# Side-chain changes in a nanobody designed against RelE

The target was a RelE protein from Methanosarcinaceae, and the binder was a 121-residue nanobody (VHH).

Target sequence: MYRIIYSPAAKRDLKRLPADVQDRVHDALEEIADDPYAHVKKLKTPYNSPIFAYRVGKYRVIMSIHDFELIILVLEVGDRKNIYRKF

Starting nanobody sequence: QVQLQESGGGLVQPGGSLRLSCAASGFTFSKYHMYWVRQAPEKGLEWVSTILSKSGSTYYADSVKGRFTVSRDNAKNTLYLQMNSLKPEDAAQYYCAKWKERFPGDGSYYRGQGTQVTVSS

Residues are numbered sequentially along each chain, not by an antibody scheme. The site on RelE had two parts: a largely acidic helical face carrying Asp23, His26, Asp27, Glu30 and Glu31, and a strand running from Arg3 to Tyr6. In the starting design, the nanobody's binding loops CDR1 and CDR2 lay mainly against the helical face, while CDR3 reached both parts.

All structures and binding effects were evaluated by computer, and none was measured.

## 1. Serine 53 to histidine

The first variant changed serine 53 to histidine in CDR2, where the serine hydrogen-bonded to target His26 and Asp27. Predicted binding came out weaker than for the running best, here the starting design, so serine stayed. The variant could not be placed reliably on RelE, but a bulky ring was probably a poor substitute for a small hydroxyl serving two partners.

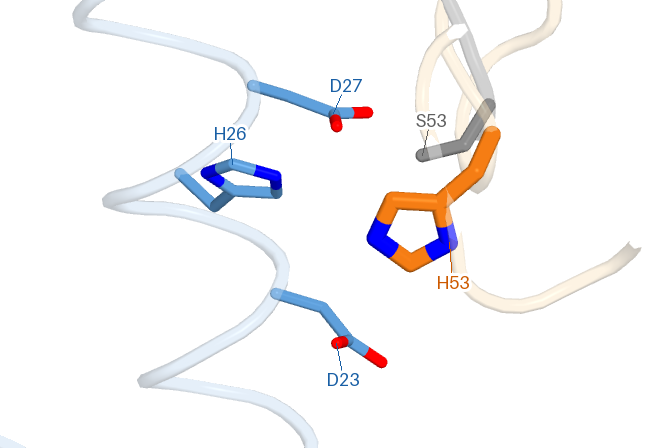
Serine 53 to histidine, with the old side chain in gray, the new one in orange, and target Asp23, His26 and Asp27 in blue. These views use one predicted model apiece and draw its polar contacts as dashes; only those that persist from model to model count as bonds in the text.

## 2. Leucine 52 to arginine

Changing leucine 52 to arginine replaced a CDR2 side chain that rested against target Asp27, Glu30 and Glu31. Relative to the running best, it was predicted to disfavor complex formation and was dropped. No dependable structure showed why. A positive charge looks natural beside three acids, but acidic side chains also have carbon stems, which the compact leucine may have fitted better.

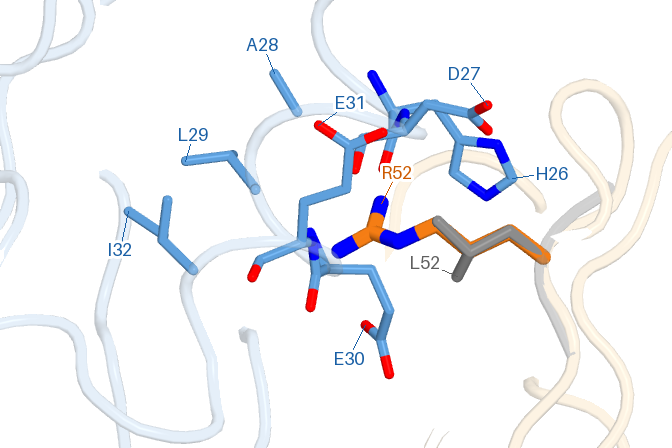
Leucine 52 to arginine, overlaid on the earlier design's pose, near target Asp27, Glu30 and Glu31.

## 3. Tyrosine 35 to isoleucine

This variant changed tyrosine 35 to isoleucine in CDR1. The tyrosine both leaned on target Glu30 and hydrogen-bonded to it. With isoleucine, engagement with the target was expected to be impaired, and tyrosine was retained. The new contacts were uncertain, though isoleucine's shorter reach and lack of a hydroxyl offered a plausible reason.

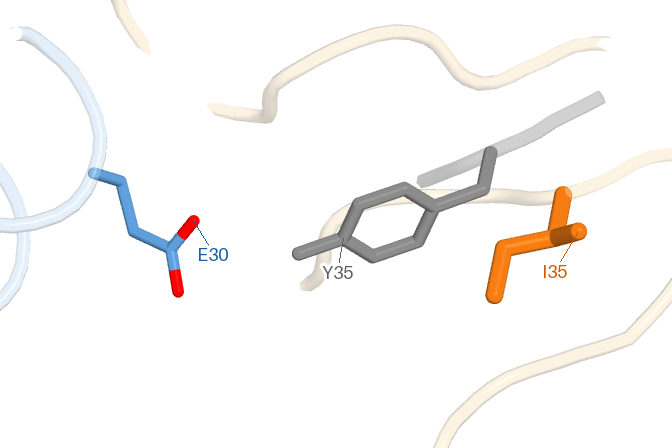
Tyrosine 35 to isoleucine beside target Glu30.

## 4. Lysine 54 to serine

Next came lysine 54 to serine, at a CDR2 position that hydrogen-bonded to target Asp27 through its backbone. The change appeared to improve modelled binding, and the variant became the running best. Serine made the same backbone bond, so the contacts did not explain the gain. Notably, the lysine had formed no salt bridge despite its acidic surroundings.

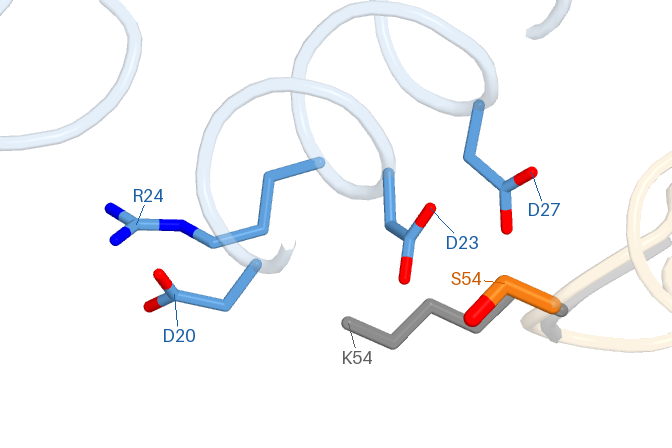
Lysine 54 to serine near target Asp23, Arg24 and Asp27.

## 5. Histidine 33 to alanine and leucine 52 to glutamate

Consider histidine 33 to alanine together with leucine 52 to glutamate. The CDR1 histidine hydrogen-bonded to the backbone of target His26 and lay against His26, Asp27 and Glu30, while the leucine covered Asp27, Glu30 and Glu31. The pair greatly worsened predicted binding and was set aside. No trustworthy complex emerged. A glutamate could have been repelled by the three acids, but this variant could not separate the two changes.

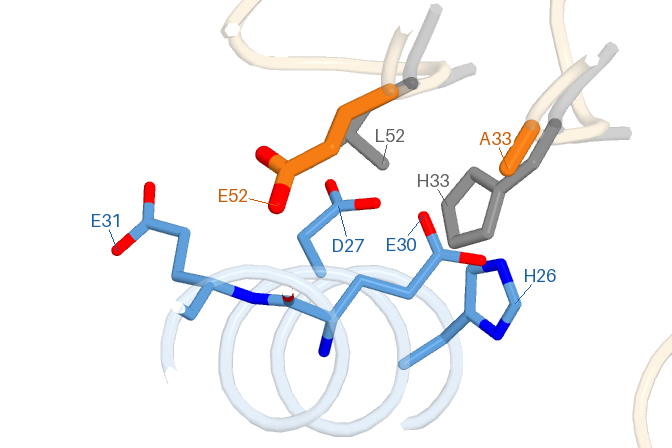
Histidine 33 to alanine and leucine 52 to glutamate, with target His26, Asp27, Glu30 and Glu31.

## 6. Tyrosine 32 to phenylalanine and proline 104 to asparagine

This variant paired tyrosine 32 to phenylalanine in CDR1 with proline 104 to asparagine in CDR3. The tyrosine only grazed target His26, whereas the proline sat against target Tyr6 and shared a backbone-to-backbone hydrogen bond with it. Computed binding came out far weaker than for the running best, and neither change was kept. The binding geometry was unresolved. The proline had more contact to lose, making its replacement the likelier cause.

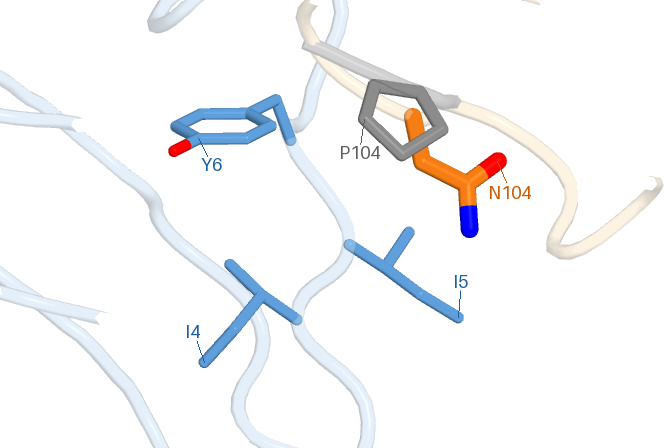
Proline 104 to asparagine beside target Ile4, Ile5 and Tyr6.

## 7. Leucine 52 to glutamate and arginine 102 to tyrosine

Leucine 52 to glutamate, facing the same three acids, was now combined with arginine 102 to tyrosine. The CDR3 arginine formed a salt bridge with target Asp23 and met His26 through packing and hydrogen bonds. Relative to the running best, the pair was predicted to disfavor complex formation strongly and was discarded. Without a reliable structure, repulsion at position 52 and loss of the salt bridge both remained possible causes.

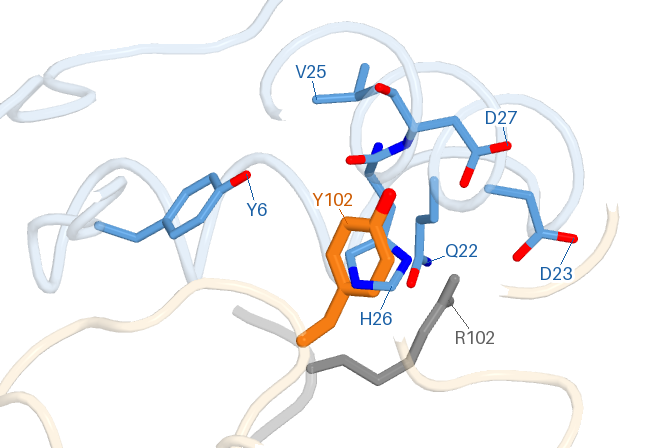
Arginine 102 to tyrosine, overlaid on the earlier design's pose, near target Asp23 and His26.

## 8. Tryptophan 99 to aspartate and glycine 107 to proline

Two CDR3 changes came together, tryptophan 99 to aspartate and glycine 107 to proline. The tryptophan lay against target Arg3, and the glycine scarcely reached target Ile5. With both changes, engagement was expected to be greatly enhanced, and this became the running best.

Binder Asp99 formed a salt bridge with target Arg3. Binder Pro107 hydrogen-bonded to that arginine through its backbone and nestled against target Arg3, Ile5 and Ile71. Elsewhere, binder Tyr35 and Thr50 picked up packing against target Glu30, as did binder Tyr59 against Glu31. Charge pairing, added nonpolar contact and a stiffer loop could all have contributed, so neither change could claim the gain alone.

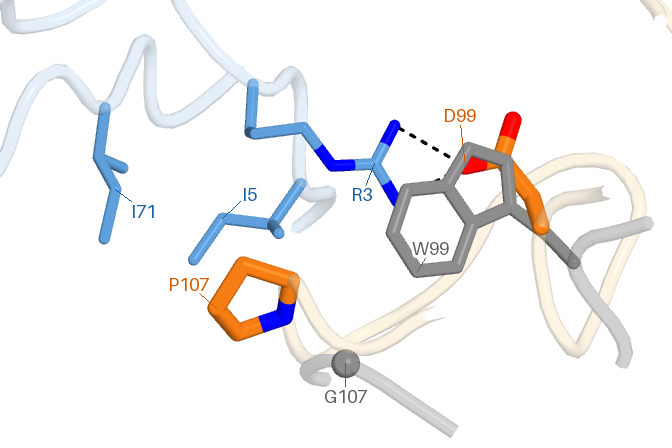
Tryptophan 99 to aspartate and glycine 107 to proline, with target Arg3, Ile5 and Ile71.

## 9. Proline 104 to glutamate

Proline 104 to glutamate altered only the residue that rested on target Tyr6 and bonded to its backbone. It appeared to impair modelled binding severely, so proline stayed. Glutamate kept the backbone bond but lost the packing, and binder Tyr35 lost its hydrogen bond to target Glu30. This suggested that the proline ring itself mattered, through its fit against the tyrosine or its hold on the loop's shape.

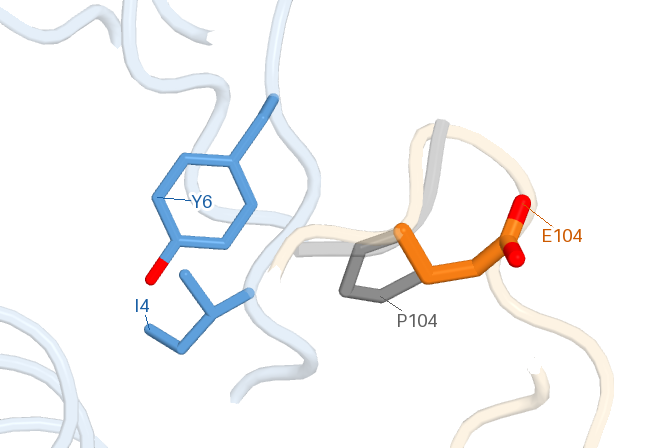
Proline 104 to glutamate beside target Ile4 and Tyr6.

## 10. Proline 107 to aspartate

Take proline 107 to aspartate, which replaced the ring touching target Arg3, Ile5 and Ile71. It worsened predicted binding and was not carried forward. The backbone bond to Arg3 survived, but the packing on all three residues disappeared, as did that of binder Tyr109 on Arg3. A patch with two isoleucines probably suited a nonpolar ring better than an acid, even with an arginine nearby.

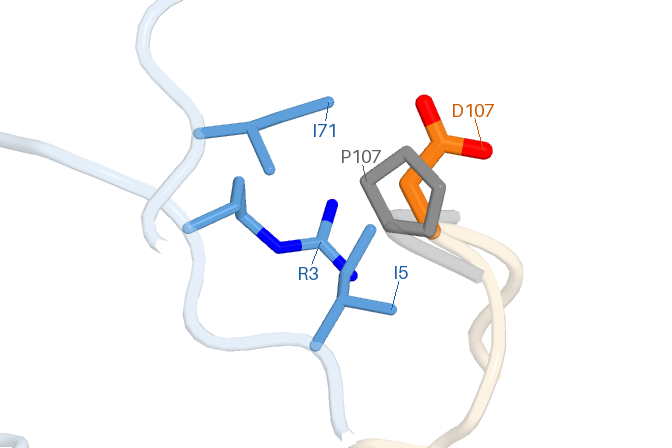
Proline 107 to aspartate among target Arg3, Ile5 and Ile71.

## 11. Histidine 33 to threonine

Histidine 33 to threonine shortened the CDR1 residue that contacted target His26, Asp27 and Glu30. Predicted binding came out stronger than for the running best, which this variant replaced.

The threonine hydrogen-bonded to target Glu30, and binder Ser53 gained backbone and side-chain bonds to the same glutamate. Binder Tyr35 and Thr50 lost their contacts with it, and Tyr35 now lay against target Arg3. The smaller residue may have let CDR2 settle differently on the helix.

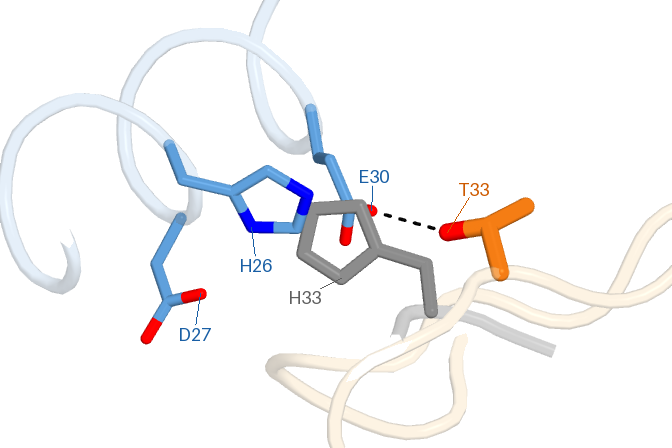
Histidine 33 to threonine near target His26, Asp27 and Glu30.

## 12. Tyrosine 35 to threonine and proline 104 to valine

Tyrosine 35 to threonine and proline 104 to valine replaced rings resting on target Arg3 and Tyr6, respectively. Relative to the running best, the pair was computed to disfavor complex formation strongly, and both were dropped. The complex could not be modelled with confidence. The result agreed with the earlier single changes at these positions, although each one's share was unknown.

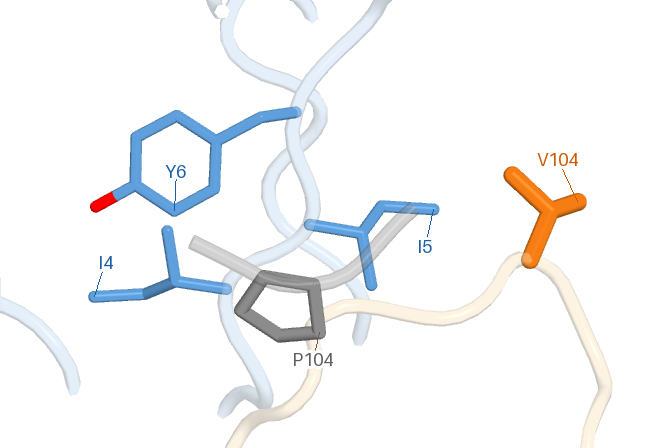
Proline 104 to valine, overlaid on the earlier design's pose, beside target Ile4, Ile5 and Tyr6.

## 13. Leucine 52 to tyrosine and serine 54 to asparagine

This variant changed leucine 52 to tyrosine and serine 54 to asparagine. By now the leucine lay against target Glu30 and Glu31, while the serine hydrogen-bonded to both and touched Asp27. With these changes, engagement was expected to be greatly impaired, and the running best stood.

The tyrosine contacted target Met1 and Glu30 and bonded to the latter's backbone, but the asparagine kept only the Asp27 contact. Binder Ser53 and Ser55 lost backbone bonds to the glutamates, and binder Arg102 lost its packing on target Asp23. Together, the larger side chains probably disturbed CDR2's hydrogen-bond network.

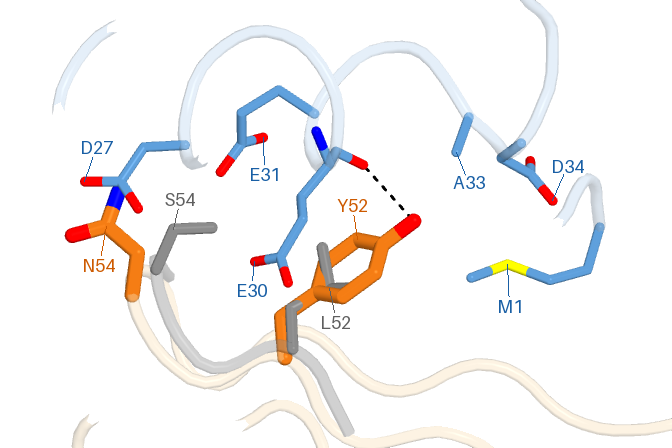
Leucine 52 to tyrosine and serine 54 to asparagine, with target Met1, Asp27, Glu30 and Glu31.

## 14. Tyrosine 59 to valine and arginine 102 to tryptophan

Tyrosine 59 to valine was paired with arginine 102 to tryptophan. The CDR2 tyrosine touched target Met1 and Asp34, and the arginine still held Asp23 and His26. The pair appeared to impair modelled binding severely and was left behind. No reliable placement was found, but valine has less reach than tyrosine and tryptophan cannot form a salt bridge, so either could have contributed.

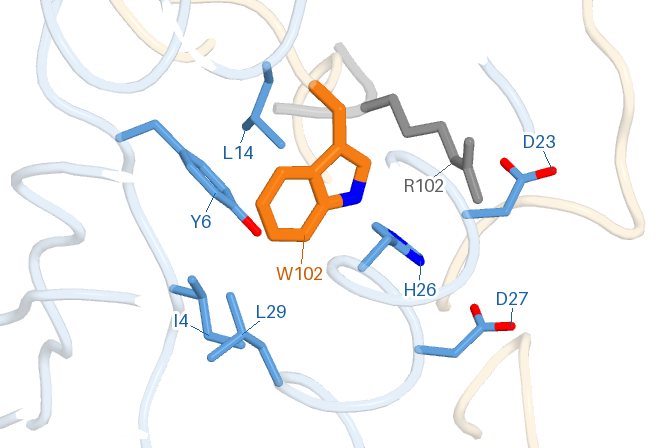
Arginine 102 to tryptophan, overlaid on the earlier design's pose, near target Tyr6, Asp23 and His26.

## 15. Threonine 33 to alanine and serine 108 to threonine

Consider threonine 33 to alanine with serine 108 to threonine. The old threonine hydrogen-bonded to target Glu30, and the CDR3 serine just brushed target Arg3. The pair improved predicted binding and became the running best.

Each new residue only skimmed its predecessor's partner, and binder Thr50 lost contact with target Met1, so the contacts left the gain unexplained. The hydrogen bond from position 33 was apparently dispensable. Alanine's presence here also pointed to the glutamate as the problem in variant 5, although the surrounding sequence differed.

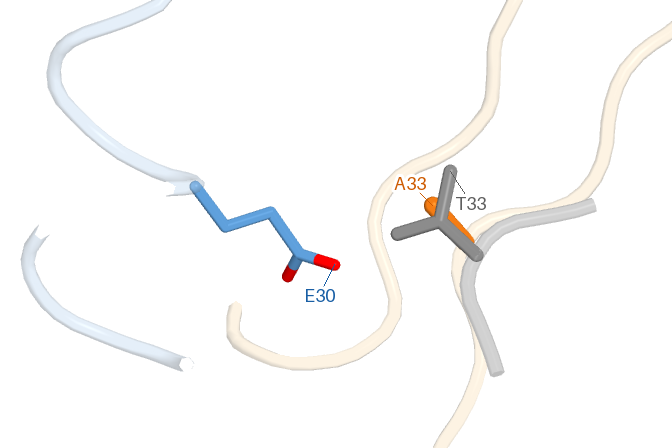
Threonine 33 to alanine beside target Glu30.

## 16. Tyrosine 59 to tryptophan

Tyrosine 59 to tryptophan enlarged the ring lying against target Met1 and Asp34. Computed binding came out far weaker than for the running best, so tyrosine stayed. Tryptophan kept both contacts and binder Thr50 regained target Met1, but binder Ser54 lost its hydrogen bonds to target Glu30 and its packing on Glu31. The extra bulk may have shifted CDR2, at a cost several residues away.

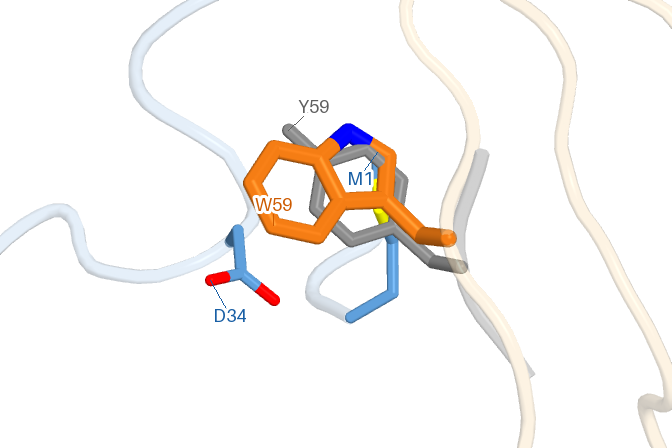
Tyrosine 59 to tryptophan with target Met1 and Asp34.

## The resulting design and what RelE asks of a binder

The overall best was variant 15, which had a confidently modelled interface and was predicted to bind far better than the starting design. Its net changes were histidine 33 to alanine, lysine 54 to serine, tryptophan 99 to aspartate, glycine 107 to proline and serine 108 to threonine.

Final nanobody sequence: QVQLQESGGGLVQPGGSLRLSCAASGFTFSKYAMYWVRQAPEKGLEWVSTILSSSGSTYYADSVKGRFTVSRDNAKNTLYLQMNSLKPEDAAQYYCAKDKERFPGDPTYYRGQGTQVTVSS

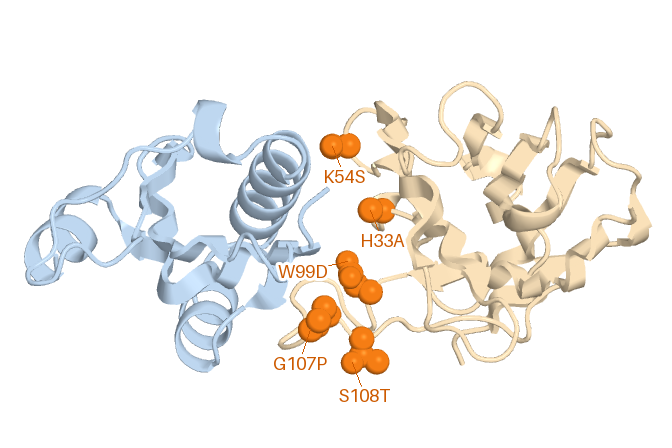
The whole final complex, with RelE in pale blue, the nanobody in pale orange and the side chains that differ from the start as orange spheres.

On the helical face, the predictions favored a compact fit: binder Leu52 against target Glu30 and Glu31, serines at 53 to 55 hydrogen-bonding to those acids, and a small residue at 33. Charged residues had specific partners, with binder Lys31 and Arg102 meeting target Asp23, binder Glu101 meeting target Lys11, and binder Asp99 meeting target Arg3.

Along the strand, the predictions favored rings: binder Pro104 on target Tyr6, and binder Pro107 on target Arg3, Ile5 and Ile71. Binder Tyr35 and Tyr109 also lay against that arginine. Binder Phe103, which was never varied, spanned target Tyr6, Leu14, Gln22 and His26.

The predictions argued against adding bulk in CDR2, placing a charge at position 52, shortening Tyr35 or replacing either CDR3 proline. Replacing Arg102 also fared poorly, though it was only tested alongside other changes.